# Side-chain swaps at an antibody interface with a DUF1330 protein

An arginine on a strand of the target, a bacterial DUF1330 domain-containing protein, meets both chains of the starting antibody Fv. Around it, strand and helix residues form a site that combines a hydrophobic patch with polar and charged groups.

Target sequence: MSVLNFSYAIIKDMDQFQQYVQAAAALMEEAGVEVIARGKFSQTKQGDELMPHIAAVFRYKDLQSLEDFYTSEAYKKIIPLRDAACEMTIQIYDE

Starting Fv: VH: QITLKESGPTLVKPTQTLTLTCTVSGFKVKHSTMHWIRQPPGKALEWLGVIERDGDKDYNAAFMSRLTITKDNSKNQVVLTMNNMDPVDTATYYCARFLILMGALEYWGQGTLVTVSS VL: DIQMTQSPSSLSASVGDRVTITCKASQDISDRLAWYQQKPGKAPKLLIYDADLKLTGVPDRFSGSGYGTDFTFTISSLQPEDIATYFCQQTYELPWTFGQGTKLEIK

Predicted complex (target, then binder):
Amino acid sequence: MSVLNFSYAIIKDMDQFQQYVQAAAALMEEAGVEVIARGKFSQTKQGDELMPHIAAVFRYKDLQSLEDFYTSEAYKKIIPLRDAACEMTIQIYDE
Amino acid sequence: QITLKESGPTLVKPTQTLTLTCTVSGFKVKHSTMHWIRQPPGKALEWLGVIERDGDKDYNAAFMSRLTITKDNSKNQVVLTMNNMDPVDTATYYCARFLILMGALEYWGQGTLVTVSS
Amino acid sequence: DIQMTQSPSSLSASVGDRVTITCKASQDISDRLAWYQQKPGKAPKLLIYDADLKLTGVPDRFSGSGYGTDFTFTISSLQPEDIATYFCQQTYELPWTFGQGTKLEIK
């Protein structure tokens, strides 16, 4: 069963965030991750106001594929860069 | 470390078929979205087509009747075949990798000039 | 197909000048625009994607802006190594389409 990953990044350092994105893009493509959508926060229509952020939606073949990606040695090596660059929220949804 | 290299004939006669091979190192074509783009001398870039990670293809309508893009994952290659060449098809031909997360053509080959002349 | 109209077609400026290049799309393309630098005899090099997101290693003097149909690429202080042709590309929908390019020269 495929799963959706909603990711929201509140940027701390844009230059480091771009380094993270370039590294993560290559890893996600190698893992067969599908990019469903990407966007920049514009405004809150209704509900609690949010900090400006960058968002993306990904599809993985199944939950195991998502877990394998985020626990891979290649991804773990870029986690320090990610955490220096942004506050990342990673949410998983059944599809 | 990432390289894309276009190879094939540099001179083609009108009506002949052009075959260009893009040989890739530093990443796997199997996991990549690959494009062909050309640039006629002194003119704007023209998109020719794409082959997706899963092998799905899309071609520019202006060329689709004579254009074929294939890939060989085992050789890490992408191949452009273009039938019925004409002098107006004289251009530098590039292969390029599209990074889906960025939505852009991040890596380009150096290009190969193909001249179509009698 | 989405037409990209780029201006000016050529530009001559002095070292240290601010340089501005514009692209207009024939329809709303959101922020789906890339900027490339191409030096003579070389392949294009991606500088900016999604209108304003700069690749790592691209000098601070380069920037992009815009949304919808009007987009701008700026070099804040022109350097001799910036001599090149610059062009935009819409990344909103296939077929990919490109601006005609701006040839940048030093006076």
């Amino acid at each position: 069963m495929s799963v959706l990953n909603f990711s929201y990044a509140i940027i701390k350092d844009m230059d480091q965030f771009q380094q993270y994105v370039q590294a993560a893009a290559a890893l996600m493509e190698e893992a067969g991750v599908e990019v469903i959508a990407r966007g920049k926060f514009s405004q809150t229509k209704q509900g609690d106001e949010l900090m400006p952020h960058i968002a993306a939606v990904f599809r993985y073949k199944d939950l195991q594929s998502l877990e394998d990606f985020y626990t891979s040695e290649a991804y773990k090596k870029i986690i320090p860069l990610r955490d220096a660059a942004c506050e990342m929220t990673i949410q998983i949804y059944d599809e | 470390q990432i390289t894309l290299k276009e190879s094939g004939p540099t001179l083609v006669k009108p009506t002949q078929t052009l075959t260009l091979t893009c040989t890739v190192s530093g990443f796997k074509v199997k996991h990549s979205t690959m494009h062909w783009i050309r640039q006629p001398p002194g003119k704007a870039l023209e998109w020719l087509g794409v082959i997706e990670r899963d092998g799905d293809k899309d071609y520019n309508a202006a060329f689709m009747s004579r254009l074929t893009i294939t890939k060989d994952n085992s050789k890490n290659q992408v191949v452009l075949t273009m039938n019925n060449m004409d002098p107006v098809d004289t251009a530098t031909y590039y292969c390029a990798r599209f990074l889906i997360l960025m939505g852009a053509l991040e890596y380009w080959g150096q290009g190969t000039l193909v001249t179509v002349s009698s | 197909d989405i037409q990209m109209t780029q201006s000016p077609s050529s530009l001559s400026a002095s070292v240290g000048d601010r340089v501005t290049i514009t692209c207009k799309a024939s329809q709303d393309i959101s922020d789906r625009l890339a900027w490339y630098q191409q030096k003579p005899g070389k392949a294009p090099k991606l500088l900016i994607y999604d209108a304003d997101l700069k690749l790592t290693g691209v000098p601070d003097r380069f920037s992009g802006s815009g949304y919808g149909t009007d987009f701008t690429f700026t070099i804040s202080s022109l350097q001799p190594e910036d001599i090149a042709t610059y062009f935009c590309q819409q990344t909103y929908e296939l077929p990919w389409t490109f601006g005609q390019g701006t040839k940048l020269e030093i006076k």

All structures and binding outcomes described here are computational estimates, and none has been measured. Numbering is sequential along each chain and follows no antibody scheme.

In the starting model, heavy-chain CDR-H3 covers the hydrophobic patch and reaches target Q22 and E29. Light-chain aspartates pair with the target's arginine, R38, and with its K40. Each design is made from the best design so far and compared with it.

## 1. Heavy-chain L101R and light-chain K54Y/L55Y

With heavy-chain L101R and light-chain K54Y/L55Y, predicted affinity decreases sharply. Heavy-chain L101 originally rests against target V21, A25, V35 and F58, while the light-chain residues only graze target Q18 and Q22. The variant has no reliable pose. Placing a charge against the hydrophobic patch is a plausible cause, although the swaps are not tested separately. The starting design is retained.

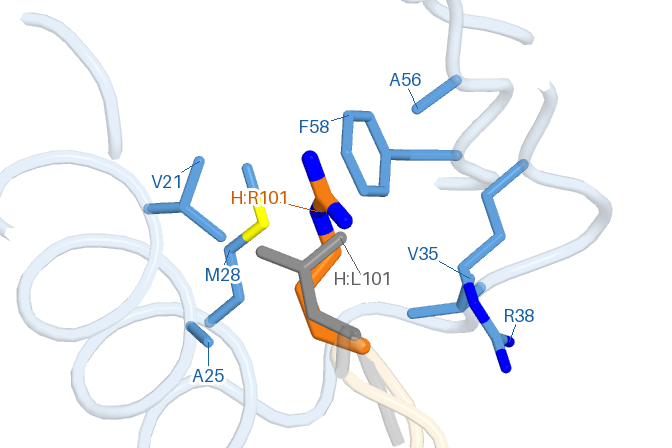
Heavy-chain L101R, with the old side chain gray, the new one orange and target residues, including V21, A25, V35 and F58, blue. Throughout, dashed lines are the polar contacts of just the one model drawn; a bond that most other predictions lack is treated as absent in the text.

## 2. Heavy-chain L99Y

Heavy-chain L99Y ranks lower and is dropped. The leucine, in CDR-H3, only brushes target E29, whereas tyrosine lies against target A25, and heavy-chain I100 and L101 gain backbone hydrogen bonds to target R38. These added contacts do not explain the decline.

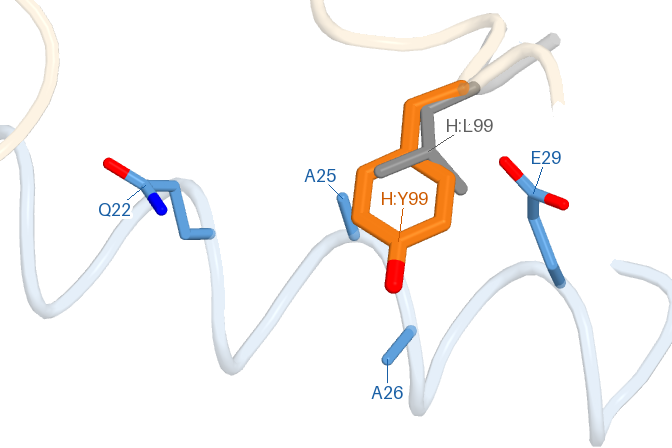
Heavy-chain L99Y beside target Q22, A25, A26 and E29.

## 3. Heavy-chain E106A and light-chain L94Y/W96F

Together, heavy-chain E106A and light-chain L94Y/W96F are predicted to stabilize the complex, and all three are carried forward. Alanine gives up the glutamate's hydrogen bond to target Q22, while the two CDR-L3 positions make no consistent target contact before or after.

Elsewhere, heavy-chain L99 settles against target A25 and heavy-chain I100 against target E29, and a backbone hydrogen bond to target R38 passes from heavy-chain M102 to L101. This suggests a better seated CDR-H3, but no single swap can take the credit.

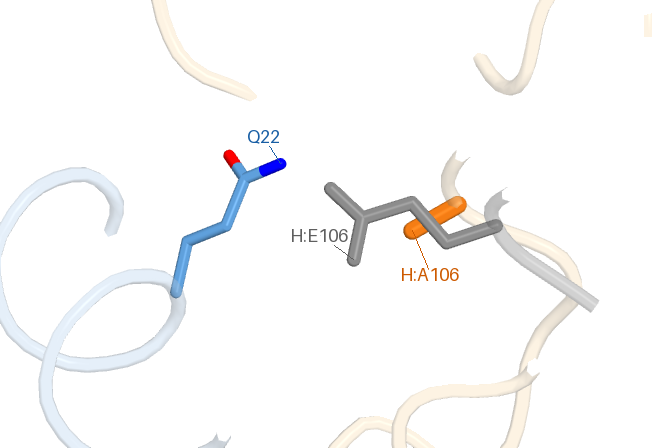
Heavy-chain E106A beside target Q22.

## 4. Heavy-chain M102H and light-chain Y49H/D52E

The design carrying heavy-chain M102H and light-chain Y49H/D52E ranks far lower and is discarded. Beforehand, the methionine contacts target Q22, the framework tyrosine lies against and hydrogen-bonds to target Q18, and the aspartate forms a salt bridge with target K40. The variant cannot be placed with confidence, so it is unclear which change matters most.

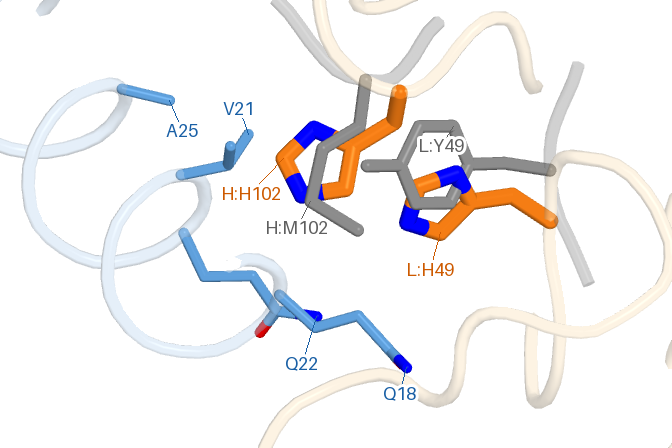
Heavy-chain M102H and light-chain Y49H with target Q18, V21, Q22 and A25.

## 5. Heavy-chain R53N and light-chain D50E/T56N

For heavy-chain R53N with light-chain D50E/T56N, predicted affinity is much lower, and none of the swaps is kept. In the best design so far, heavy-chain R53 hydrogen-bonds to the target backbone at E29 and V33, light-chain D50 engages target R38 and K40, and light-chain T56 meets target D15 and Q19. Changing side-chain lengths may misalign these polar contacts, but there is no dependable pose to confirm this.

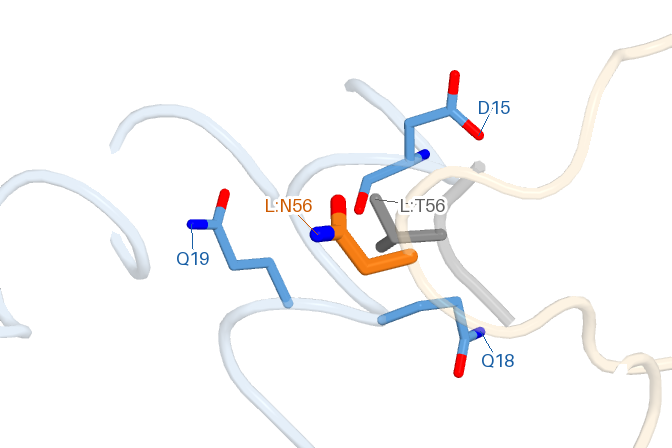
Light-chain T56N near target D15, Q18 and Q19.

## 6. Light-chain D50K

Light-chain D50K alone is predicted to destabilize the complex severely. The CDR-L2 aspartate forms a salt bridge with target R38, and its backbone hydrogen-bonds to target K40. The lysine variant yields no trustworthy pose, probably because a positive charge now faces two basic target residues. The aspartate stays.

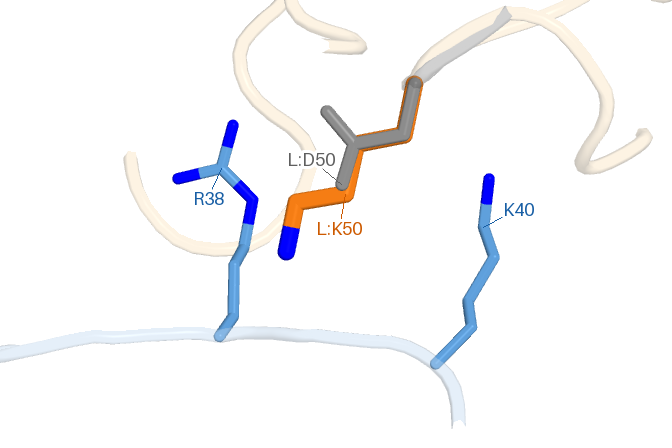
Light-chain D50K, laid onto the earlier design's pose, with target R38 and K40.

## 7. Light-chain T56G

With light-chain T56G, predicted affinity increases, making this the best design so far. The CDR-L2 threonine contacts target D15 and Q19 and hydrogen-bonds to the D15 backbone, whereas glycine only skims target D15, Q18 and Q19. Light-chain R32 also loses its hydrogen bond to the backbone of target R38. The contacts do not account for the gain, though glycine's backbone freedom might let the loop sit with less strain.

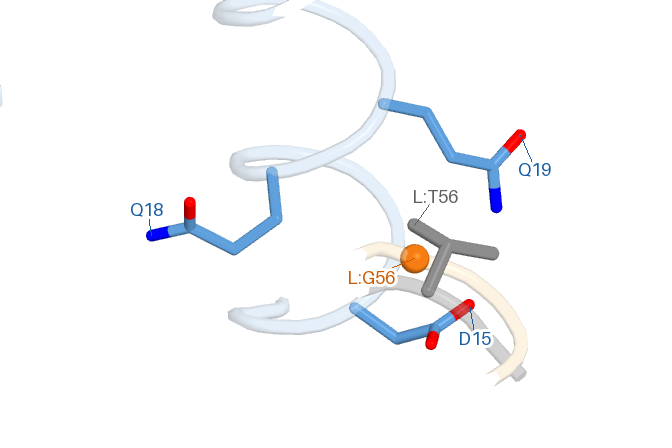
Light-chain T56G near target D15, Q18 and Q19.

## 8. Heavy-chain K28S and light-chain K54R/G56T

Combining heavy-chain K28S with light-chain K54R/G56T gives a design that ranks lower and is set aside. Heavy-chain position 28, in CDR-H1, loses its backbone hydrogen bond to target E30, and light-chain position 54 remains at the margin of target Q18. The restored threonine regains its contacts with target D15 and Q19, and hydrogen bonds to the target backbone return at E29 and R38. The decline agrees with the preference for glycine in design 7, although the other swaps may contribute.

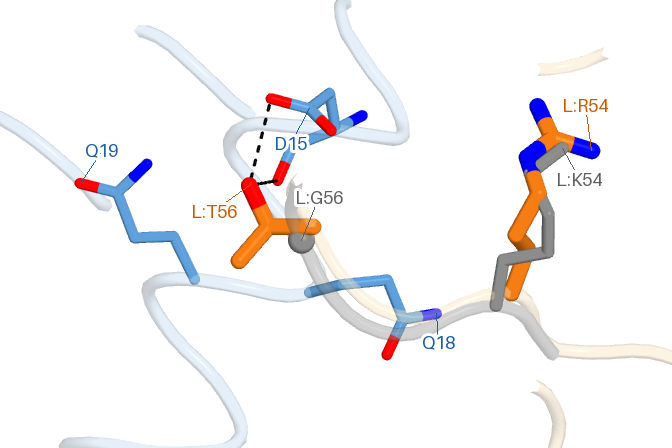
Light-chain K54R/G56T with target D15, Q18 and Q19.

## 9. Heavy-chain L99I

After heavy-chain L99I, predicted affinity is lower, so leucine remains. By this stage leucine lies against target A25 and A26, while isoleucine makes only glancing contact with A25 and E29. Heavy-chain Y107 also loses its packing against target Q22, although heavy-chain H31 gains contact with target E29. Branching next to the backbone probably fits this alanine-lined helix face less well.

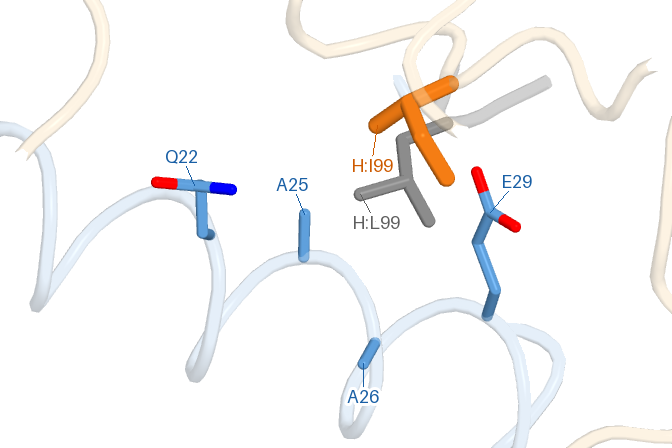
Heavy-chain L99I beside target Q22, A25, A26 and E29.

## 10. Heavy-chain L99W/Y107N and light-chain R32E

Heavy-chain L99W/Y107N with light-chain R32E ranks far lower and is not adopted. The swaps replace the leucine on target A25 and A26, the tyrosine hydrogen-bonded to target Q22, and an arginine lying against the like-charged target R38. Glutamate could in principle relieve that repulsion, while tryptophan may crowd the helix and asparagine fall short of Q22. These effects cannot be separated, and no credible pose emerges.

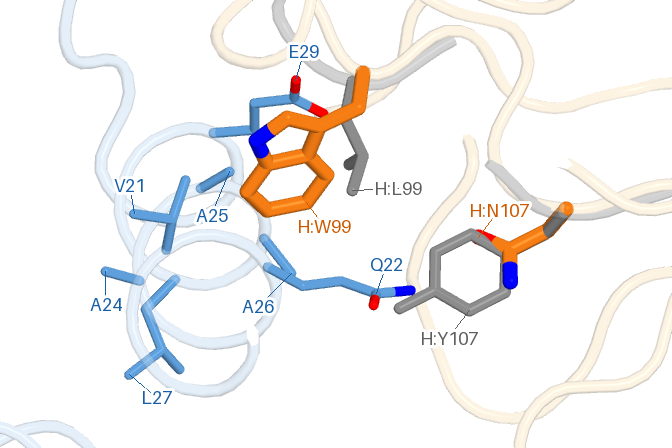
Heavy-chain L99W/Y107N, laid onto the earlier design's pose, with target residues including Q22, A25, A26 and E29.

## 11. Heavy-chain I100E

Heavy-chain I100E leaves predicted affinity essentially unchanged, and isoleucine is retained. Glutamate preserves the backbone hydrogen bonds to target E29 and R38 and the contact with target V35, while heavy-chain R53 gains packing against E29. This CDR-H3 position seems to work largely through its main chain, which would explain why it tolerates a charge.

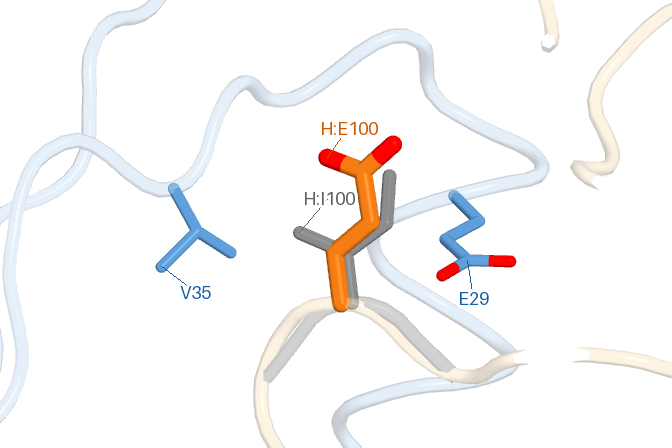
Heavy-chain I100E with target E29 and V35.

## 12. Heavy-chain H31Y/Y107N and light-chain D52Y

When heavy-chain H31Y/Y107N joins light-chain D52Y, predicted affinity decreases steeply, and the best design so far stands. Before the swaps, the histidine rests on target E30, the tyrosine engages target Q22, and the aspartate pairs with target K40. Losing the salt bridge and the tyrosine ring could both be costly, but the variant's placement is too uncertain to say.

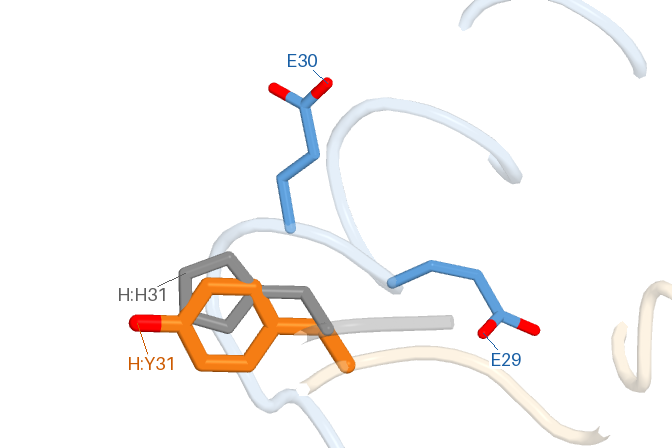
Heavy-chain H31Y beside target E29 and E30.

## 13. Heavy-chain A106V

Heavy-chain A106V is predicted to stabilize the complex and is carried forward. Alanine scarcely reaches target Q22, whereas valine sits against it, and heavy-chain R53 gains contact with target E29. A slightly larger nonpolar side chain appears to fill space that alanine leaves open. Read alongside design 3, this hints that close fit serves the position better than the original glutamate's hydrogen bond.

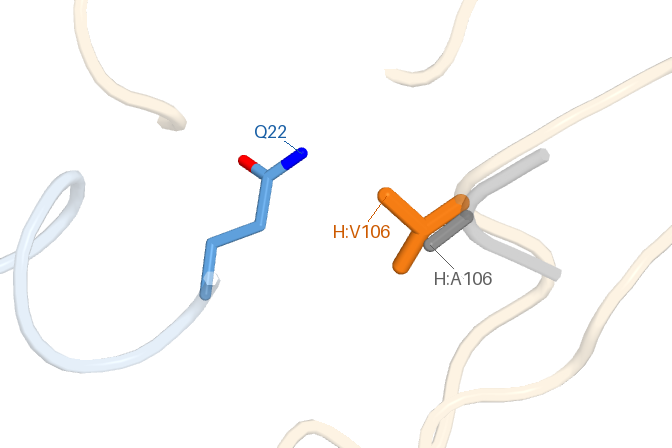
Heavy-chain A106V beside target Q22.

## 14. Heavy-chain Y107S

The heavy-chain Y107S design ranks lower, so tyrosine is kept. Tyrosine both lies against target Q22 and hydrogen-bonds to it, whereas serine makes no lasting target contact. The salt bridge between heavy-chain R97 and target E29 also disappears. The ring probably provides reach that serine lacks, and it may help to brace CDR-H3.

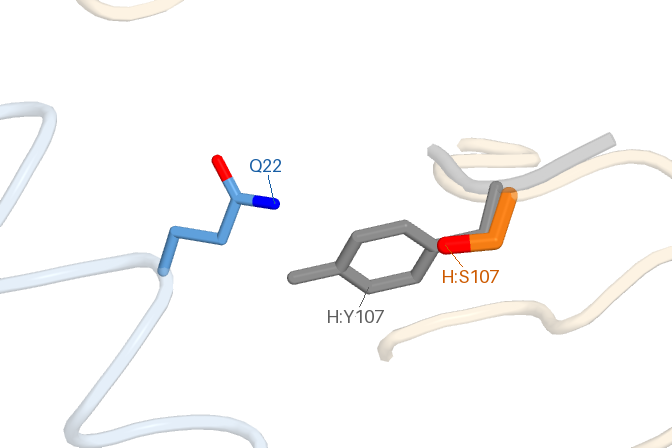
Heavy-chain Y107S beside target Q22.

## 15. Heavy-chain R53Q/I100P and light-chain G56T

Heavy-chain R53Q/I100P and light-chain G56T are together predicted to destabilize the complex, and they are not kept. Glutamine loses the arginine's hydrogen bond to the backbone of target V33. Proline, which has no amide hydrogen, loses the backbone bond to target E29 but keeps that to R38. Heavy-chain L101 gives up its contacts with target V35 and R38, and heavy-chain Y107 its packing against target Q22. Threonine again meets target D15 and Q19. A distorted CDR-H3 is plausible, but any of the swaps could contribute.

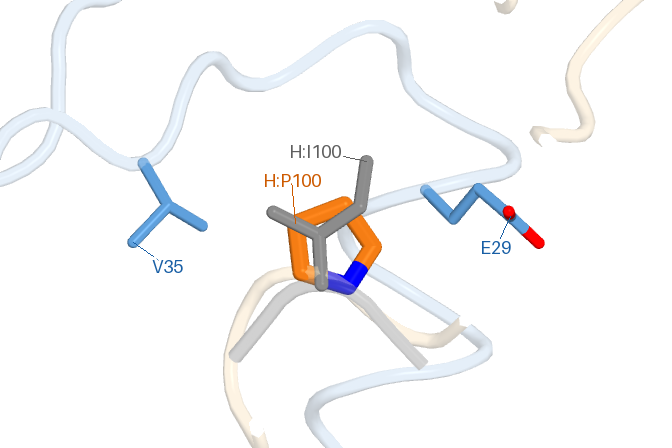
Heavy-chain I100P with target E29 and V35.

## The resulting interface

The best design overall is design 13, which ranks far higher than the start and differs from it by heavy-chain E106V and light-chain T56G/L94Y/W96F.

Final Fv: VH: QITLKESGPTLVKPTQTLTLTCTVSGFKVKHSTMHWIRQPPGKALEWLGVIERDGDKDYNAAFMSRLTITKDNSKNQVVLTMNNMDPVDTATYYCARFLILMGALVYWGQGTLVTVSS VL: DIQMTQSPSSLSASVGDRVTITCKASQDISDRLAWYQQKPGKAPKLLIYDADLKLGGVPDRFSGSGYGTDFTFTISSLQPEDIATYFCQQTYEYPFTFGQGTKLEIK

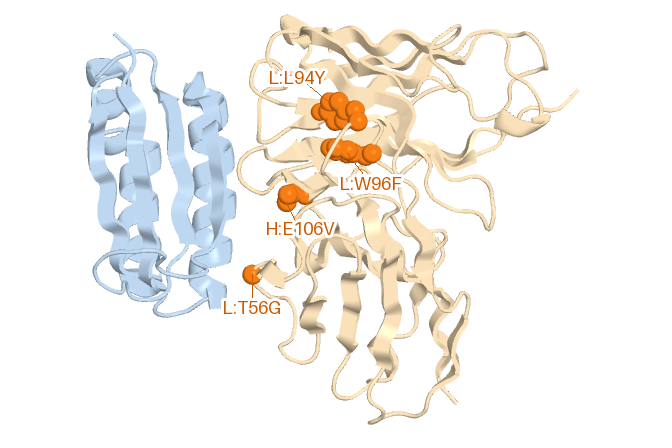
The final complex, with the target pale blue, the binder pale orange and side chains that differ from the start as orange spheres.

The predictions favor a closely fitted, largely nonpolar CDR-H3. Heavy-chain L101 covers target V21, A25, V35 and F58, and leucine suits heavy-chain position 99 better than isoleucine or tyrosine. Heavy-chain position 100 supplies backbone hydrogen bonds and accepts either isoleucine or glutamate. Around target Q22, the preferred heavy-chain residues are valine at 106 and tyrosine at 107.

On the light chain, the models favor glycine at 56 and retain acidic D31, D50 and D52 opposite target R38 and K40, though only D50 is tested alone. The clearest thing to avoid is a positive charge at light-chain position 50. Arginine at heavy-chain 101 and proline at heavy-chain 100 are also suspect, on the weaker evidence of combined swaps. Added contacts alone are a poor guide to predicted affinity at this site, where side-chain shape and complementary charge appear to matter more.